Mutations in a minibinder against YhcF

The binder covered a surface of YhcF, a GntR-family DNA-binding transcriptional regulator, formed by two stretches of loop and helix, one near the N-terminus and one further along the chain. The 79-residue minibinder met it with helices 3 and 4 and the loop between them. All structures and binding effects here were computed, not measured.

Target sequence: MIWKLTDDRPIWIQLFEQLTLRIVSGLYAPGSAVPTVRALANEAGVNPNTMQRALAELESRGLVETRRTAGRIVTEDLSLIHNVRNELAYARMDEFLASMRALGYTDEQIRELLAAWDKKEEHV

Starting binder: MTEREERLERIAALGPEDARVLLEAVEEAVERGDLSIAVQRIWREVGPRQTPDQAVRMDDLLLEEYQDAKARRARERAR

Predicted structure:
């Protein structure tokens, strides 16, 4: 999973969101160690202090737990992980629906398009 | 007071060296169309001296100035 920064939102928030995606997708497994602040900052090409702010937000949300000598681990709270993943899924659906409505689609047309997309064949 | 005037006061409050670095990094990033250039330059030249709160504030100023500099350049080219 590649780090991507855009110029329309605070950098630490973008880092927090991309770290959340790594957790909810399972790339960082429940109970596993999160990479160090320095490793993450080097991968993302950002100030370690900015990455530290993003990690502090993860901890505030309960997604990681800090150990004094062992760094950070991903929560084993699967209900929390599932709830966060669902929140992200609905947010993406809202964005998708808004985009489709901007193109002039009605809700019924969107449903029909999704049904047709699901039945699309790769071989003719 | 305009949004730009308020931002310029916040940039000036960084001190002359850090303000210069910010404005130069933005100019380079806009010229090359790559925000990451400014982020990495500020980290290299200012980051070692910053607290986490200072880094977040400077990142916010960077983004605001980058957006404004892109808009100014686009208006100048449209003439």
């Amino acid at each position: 999973m590649i780090w991507k920064l855009t110029d329309d939102r605070p950098i630490w928030i973008q880092l927090f969101e991309q770290l959340t995606l790594r957790i909810v997708s399972g790339l960082y497994a429940p109970g596993s160690a999160v990479p160090t602040v320095r490793a993450l900052a080097n991968e993302a090409g950002v100030n370690p202090n900015t990455m530290q702010r993003a990690l502090a937000e993860l901890e505030s949300r309960g997604l990681v737990e800090t150990r004094r000598t062992a760094g950070r681990i991903v929560t084993e709270d699967l209900s929390l992980i599932h709830n966060v993943r669902n929140e992200l899924a609905y947010a993406r659906m809202d964005e998708f629906l808004a985009s489709m409505r901007a193109l002039g689609y009605t809700d019924e047309q969107i449903r029909e398009l999704l049904a047709a997309w699901d039945k699309k064949e790769e071989h003719v | 007071m305009t949004e730009r005037e308020e931002r310029l006061e916040r940039i000036a409050a960084l001190g002359p060296e850090d303000a210069r670095v910010l404005l130069e990094a933005v100019e380079e990033a806009v010229e090359r169309g790559d925000l990451s250039i400014a982020v990495q330059r500020i980290w290299r030249e200012v980051g070692p001296r910053q607290t986490p709160d200072q880094a977040v504030r400077m990142d916010d100023l960077l983004l605001e100035e980058y957006q404004d500099a892109k808009a100014r350049r686009a208006r100048e080219r449209a003439r």

Each variant was made from the template, meaning the best design up to that point.

1. K70R was predicted to leave binding about the same. Lys70, on binder helix 4, formed a salt bridge with target Asp7, and arginine kept both the positive charge and the bridge. The template retained lysine.

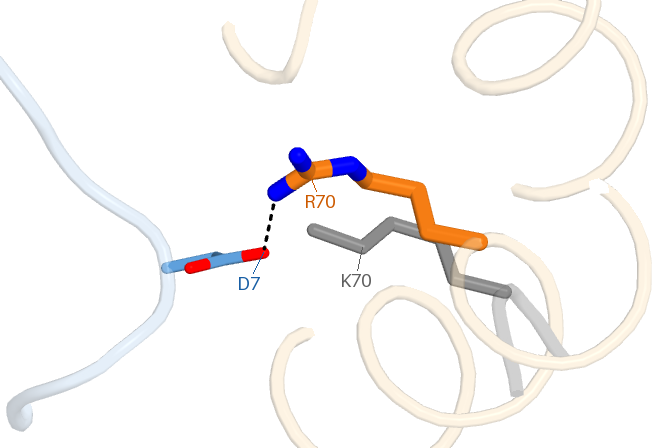
K70R beside target Asp7, with the old side chain in gray, the new one in orange and the target in blue. Throughout, dashed lines are the polar contacts of just the one model drawn; the description keeps to bonds found in a majority of the models.

2. Predicted binding after W43V, G47R and Q67K was weaker. In the template, Trp43 on helix 3 lay against target Val46, Asn47 and Pro48, loop residue Gly47 grazed target Asn47 and Asn49, and Gln67 on helix 4 hydrogen-bonded to the backbone of target Asp7. The variant could not be placed reliably and was dropped. Losing the broad indole surface was a plausible cause, but the mutations were not separated.

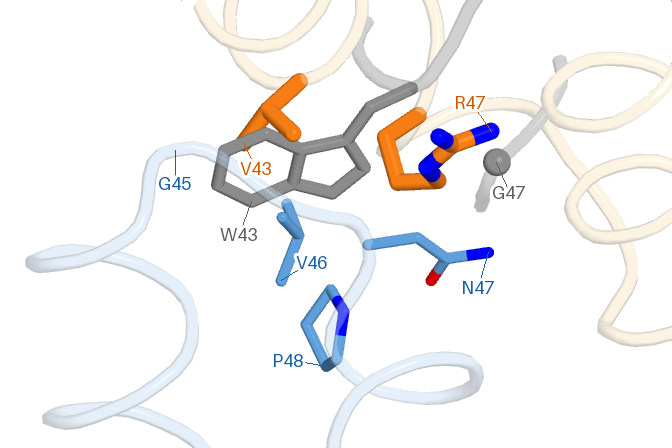
W43V and G47R with target Gly45, Val46, Asn47 and Pro48.

3. V39I helped binding in the model. On binder helix 3, valine had touched only target Val46, whereas isoleucine also reached target Ile11. The extra carbon probably filled hydrophobic space between the two target stretches. V39I entered the template.

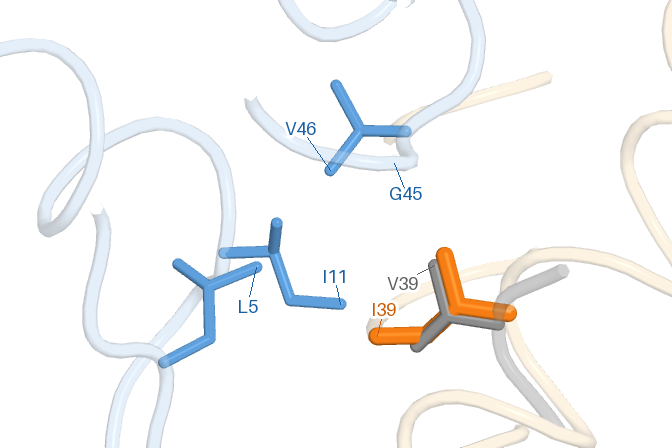
V39I with target Leu5, Ile11, Gly45 and Val46.

4. With A55Q in place, the target was predicted to be engaged far worse than by the template. Ala55, on binder helix 4, only brushed target Asn47, Asn49 and Thr50. Glutamine gave no dependable complex, suggesting too little room for a longer side chain, even a polar one among polar neighbors. Alanine stayed.

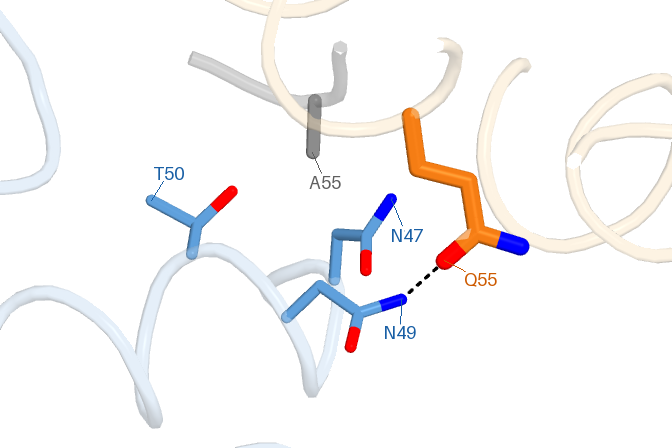
A55Q with target Asn47, Asn49 and Thr50.

5. The L63E variant was a far weaker predicted binder than the template. Leu63, on binder helix 4, rested against target Asp7, Pro10 and Ile11. Glutamate would have put a charge against two nonpolar residues and near another acid, which may explain why no reliable binding mode emerged. Leucine was kept.

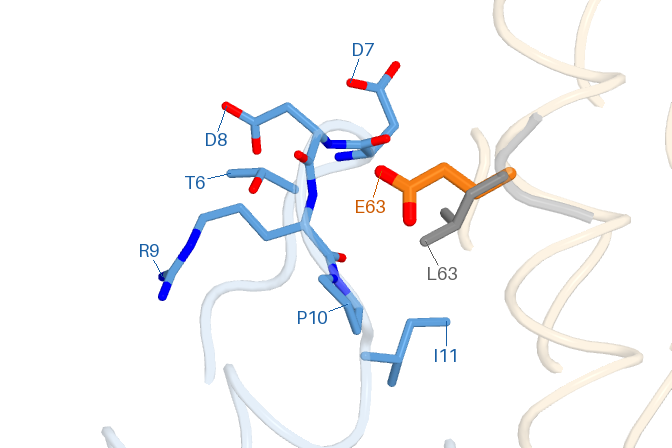
L63E laid onto the template's pose, with target Thr6 through Ile11.

6. For A55R, the computed result was a large loss of binding relative to the template. Alanine's light contact with target Asn47, Asn49 and Thr50 gave way to an uncertain placement of the binder. Since neutral glutamine had fared similarly, size seemed a likelier cause than charge. The mutation was discarded.

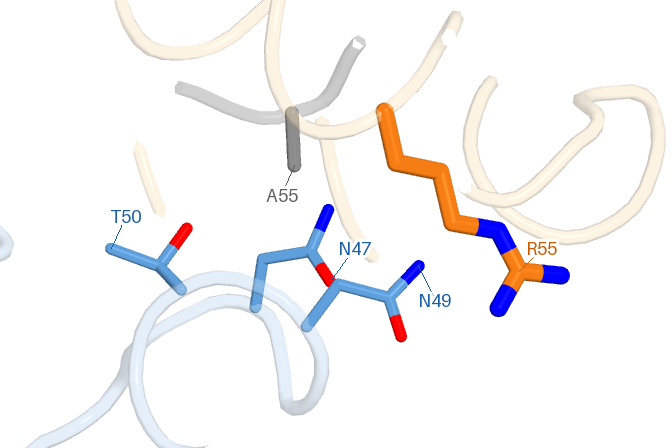
A55R with target Asn47, Asn49 and Thr50.

7. L63F was predicted to reduce binding sharply. Phenylalanine preserved the hydrophobic character of the binder position, yet no trustworthy complex resulted. The patch formed by target Asp7, Pro10 and Ile11 apparently also selected for shape, suiting branched leucine better than a larger, flat ring. The template was unchanged.

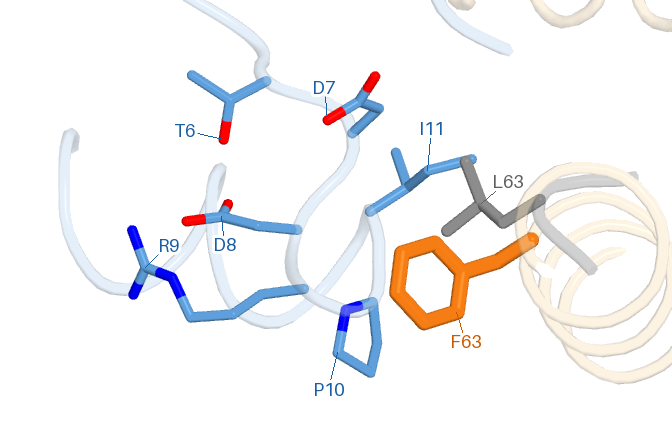
L63F with target Thr6 through Ile11.

8. Modelled binding after L35S was weaker. Leu35, on binder helix 3, had leaned on target Asp7, and the serine variant could not be positioned with confidence. Serine was probably too short to supply the same packing, despite facing a polar residue. Leucine remained.

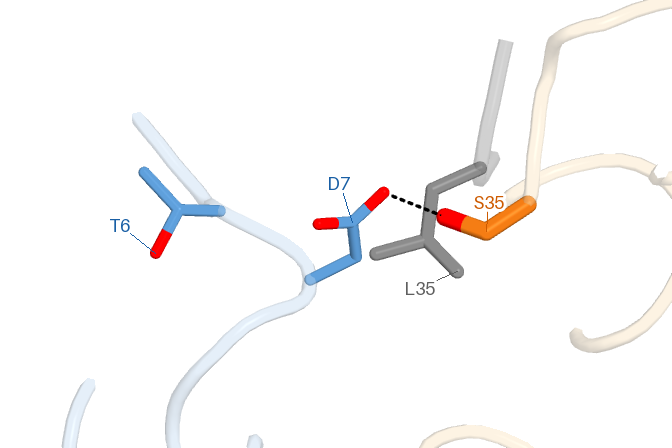
L35S with target Thr6 and Asp7.

9. Q67R helped predicted binding. Like glutamine, arginine on binder helix 4 lay against target Asp7 and hydrogen-bonded to its backbone. Elsewhere, binder Leu35 gained a contact with target Thr6. A positive charge near the target's acidic Asp7 and Asp8 may have contributed, although no new salt bridge appeared. Q67R joined V39I in the template.

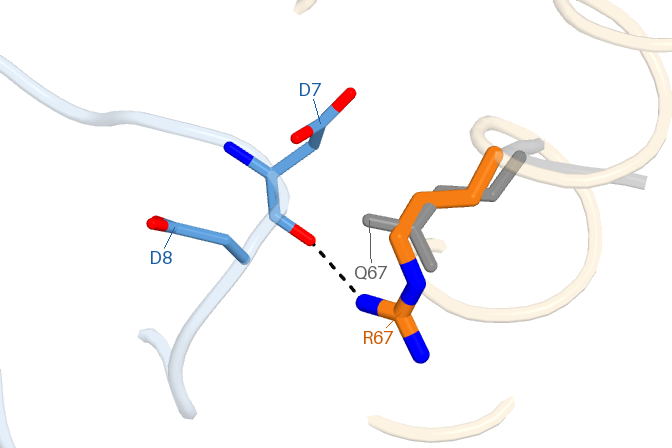
Q67R with target Asp7 and Asp8.

10. With E3A, I42V and R75A in place, the model engaged the target about as well as the template did. These binder positions, on helices 1, 3 and 4 respectively, had no persistent target contact before or after, consistent with the neutral result. The variant was not adopted.

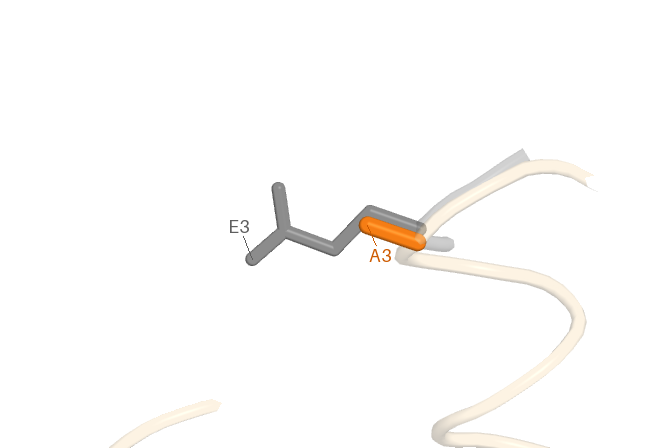
E3A, with no target residue close enough to be drawn.

11. The variant carrying E3A, D18K and I42V was a stronger predicted binder than the template. None of these binder residues, including position 18 on helix 2, touched the target steadily in either form, so contacts did not explain the gain. Comparison with variant 10 pointed toward D18K, but the two also differed at binder position 75. All three mutations were carried forward.

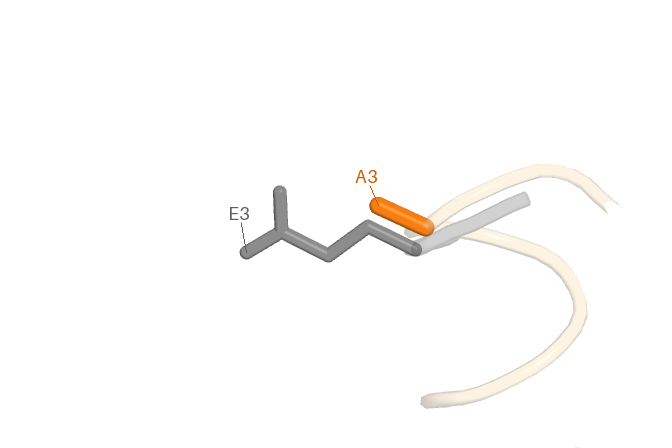
The E3A site, with no target residue within drawing range.

12. For Q40D, Q50Y and L63M together, the result was a large predicted loss of binding. On binder helix 3, Gln40 had packed against target Gly45, which the shorter aspartate hardly reached. In the binder loop, Tyr50 kept a backbone hydrogen bond to target Asn49 but lost glutamine's hydrogen bond to target Asn47. Binder Met63 touched target Asp7 and Arg9, giving up Pro10 and Ile11. Any of these losses could have mattered, and new packing of binder Ala55 against target Asn47 evidently did not compensate. The variant was set aside.

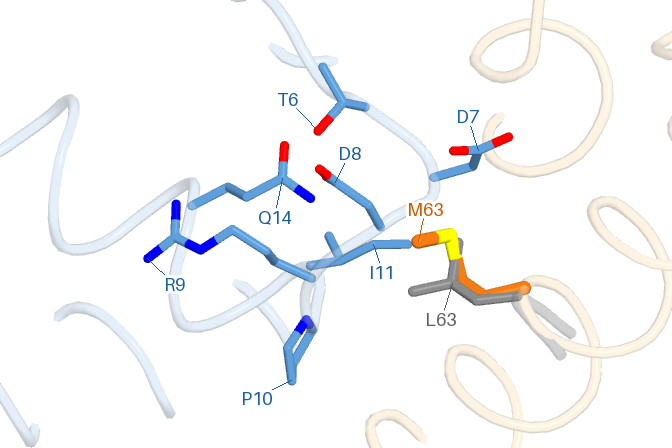
L63M with target Thr6 through Ile11, and Gln14.

13. L35R was predicted to reduce binding greatly. Binder Leu35 had sat against target Thr6 and Asp7. Arginine might have paired with that aspartate, but the variant had no well-defined position on the target. Together with L35S, this suggested that the site needed compact nonpolar packing, and leucine was retained.

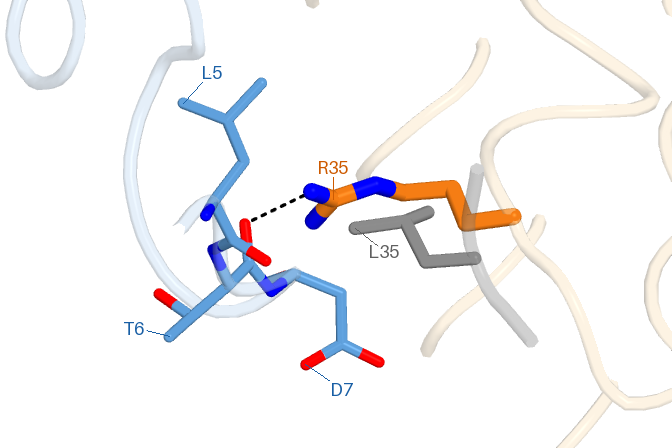
L35R with target Leu5, Thr6 and Asp7.

14. Computed binding after Q50I, P52S and A55L was far weaker. In the template, Gln50 hydrogen-bonded to target Asn47 and Asn49, while Pro52 and Ala55 on helix 4 both packed against target Asn49. The variant yielded no reliable complex and was dropped. Isoleucine lacked a hydrogen-bonding side chain and leucine added bulk at position 55, but no single mutation could be blamed.

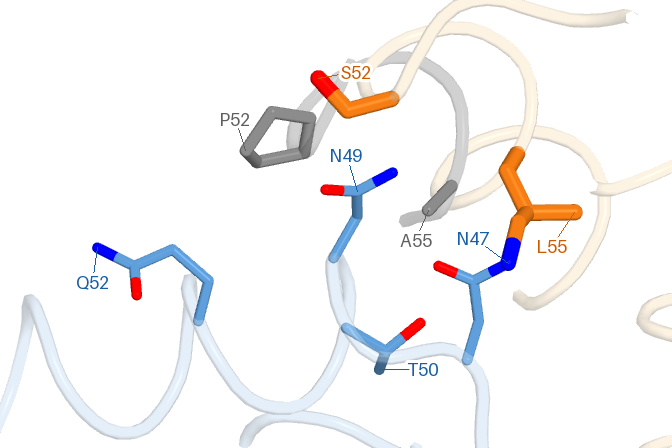
A55L and P52S with target Asn47, Asn49, Thr50 and Gln52.

15. W43E, P52Q and L63F together hurt predicted binding badly. They replaced the binder's tryptophan over target Val46, Asn47 and Pro48, its proline against target Asn49, and its leucine against target Asp7, Pro10 and Ile11. The resulting arrangement was too uncertain to read. L63F had caused a large loss alone, so the variant said little about the other two mutations. None was kept.

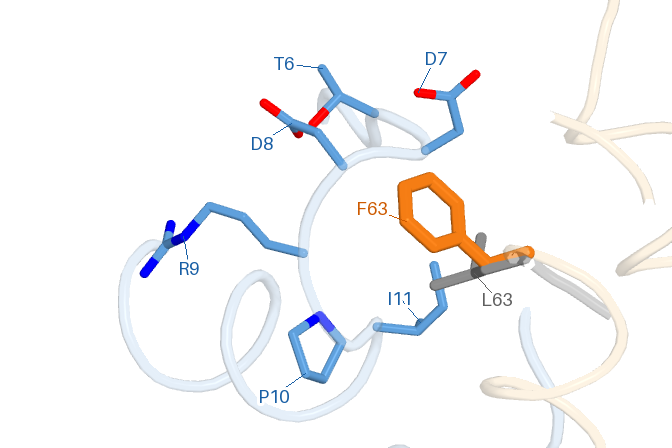
L63F laid onto the template's pose, with target Thr6 through Ile11.

16. With P52V, D53E and L62M in place, the target was predicted to be engaged better than by the template. All three lay on binder helix 4. Pro52 had touched only target Asn49, whereas valine also reached target Gln52 and Arg53. Binder positions 53 and 62 made no lasting target contact before or after. Valine's wider packing was a plausible explanation, though it was not tested alone. All three mutations were adopted.

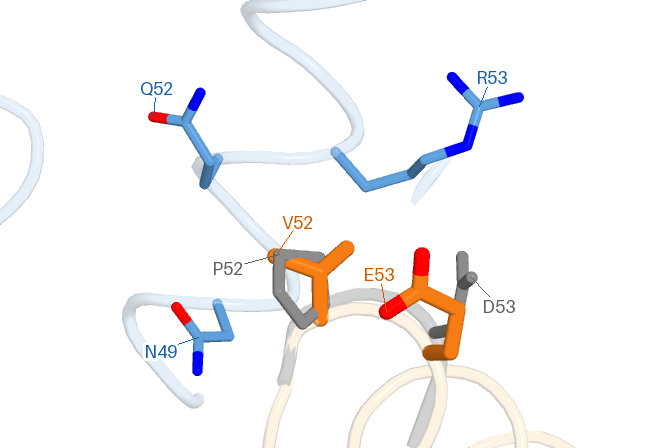
P52V and D53E with target Asn49, Gln52 and Arg53.

Variant 16 was the best design overall, with far better predicted binding than the start. It carried E3A, D18K, V39I, I42V, P52V, D53E, L62M and Q67R.

Final binder: MTAREERLERIAALGPEKARVLLEAVEEAVERGDLSIAIQRVWREVGPRQTVEQAVRMDDLMLEEYRDAKARRARERAR

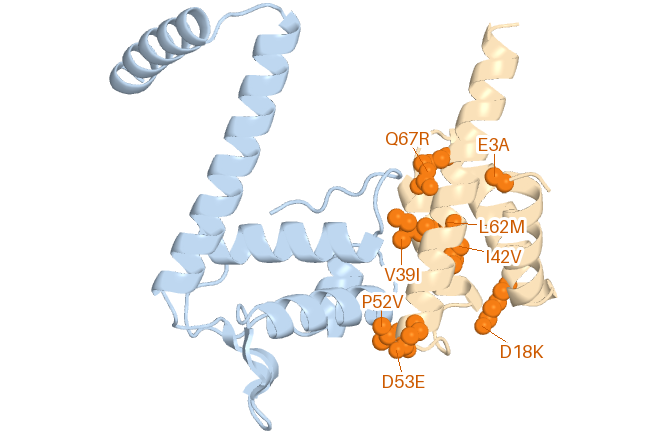
The whole final complex, with the target in pale blue, the binder in pale orange and side chains that differ from the start as orange spheres.

Against this target, the predictions favored closely fitted hydrophobic side chains on the binder: Ile39 spanning target Ile11 and Val46, Leu63 against target Pro10 and Ile11, and Leu35 beside target Thr6 and Asp7. The best design also used Trp43 to cover target Val46 through Pro48 and Val52 to reach target Asn49, Gln52 and Arg53, though both positions were varied only in combinations.

Around target Asp7, the favored binder residues were basic, with arginine at 67 and either lysine or arginine at 70. Binder Gln40 packed against target Gly45, and binder Gln50 supplied hydrogen bonds to target Asn47 and Asn49. Three other binder contacts were never varied: Val56 with target Trp12 and Arg53, Asp59 with target Ile11 and Thr50, and Tyr66 with target Asp7.

The predictions argued for keeping alanine at binder position 55, and for avoiding long side chains there, acidic or aromatic residues at 63, and small polar or long charged residues at 35.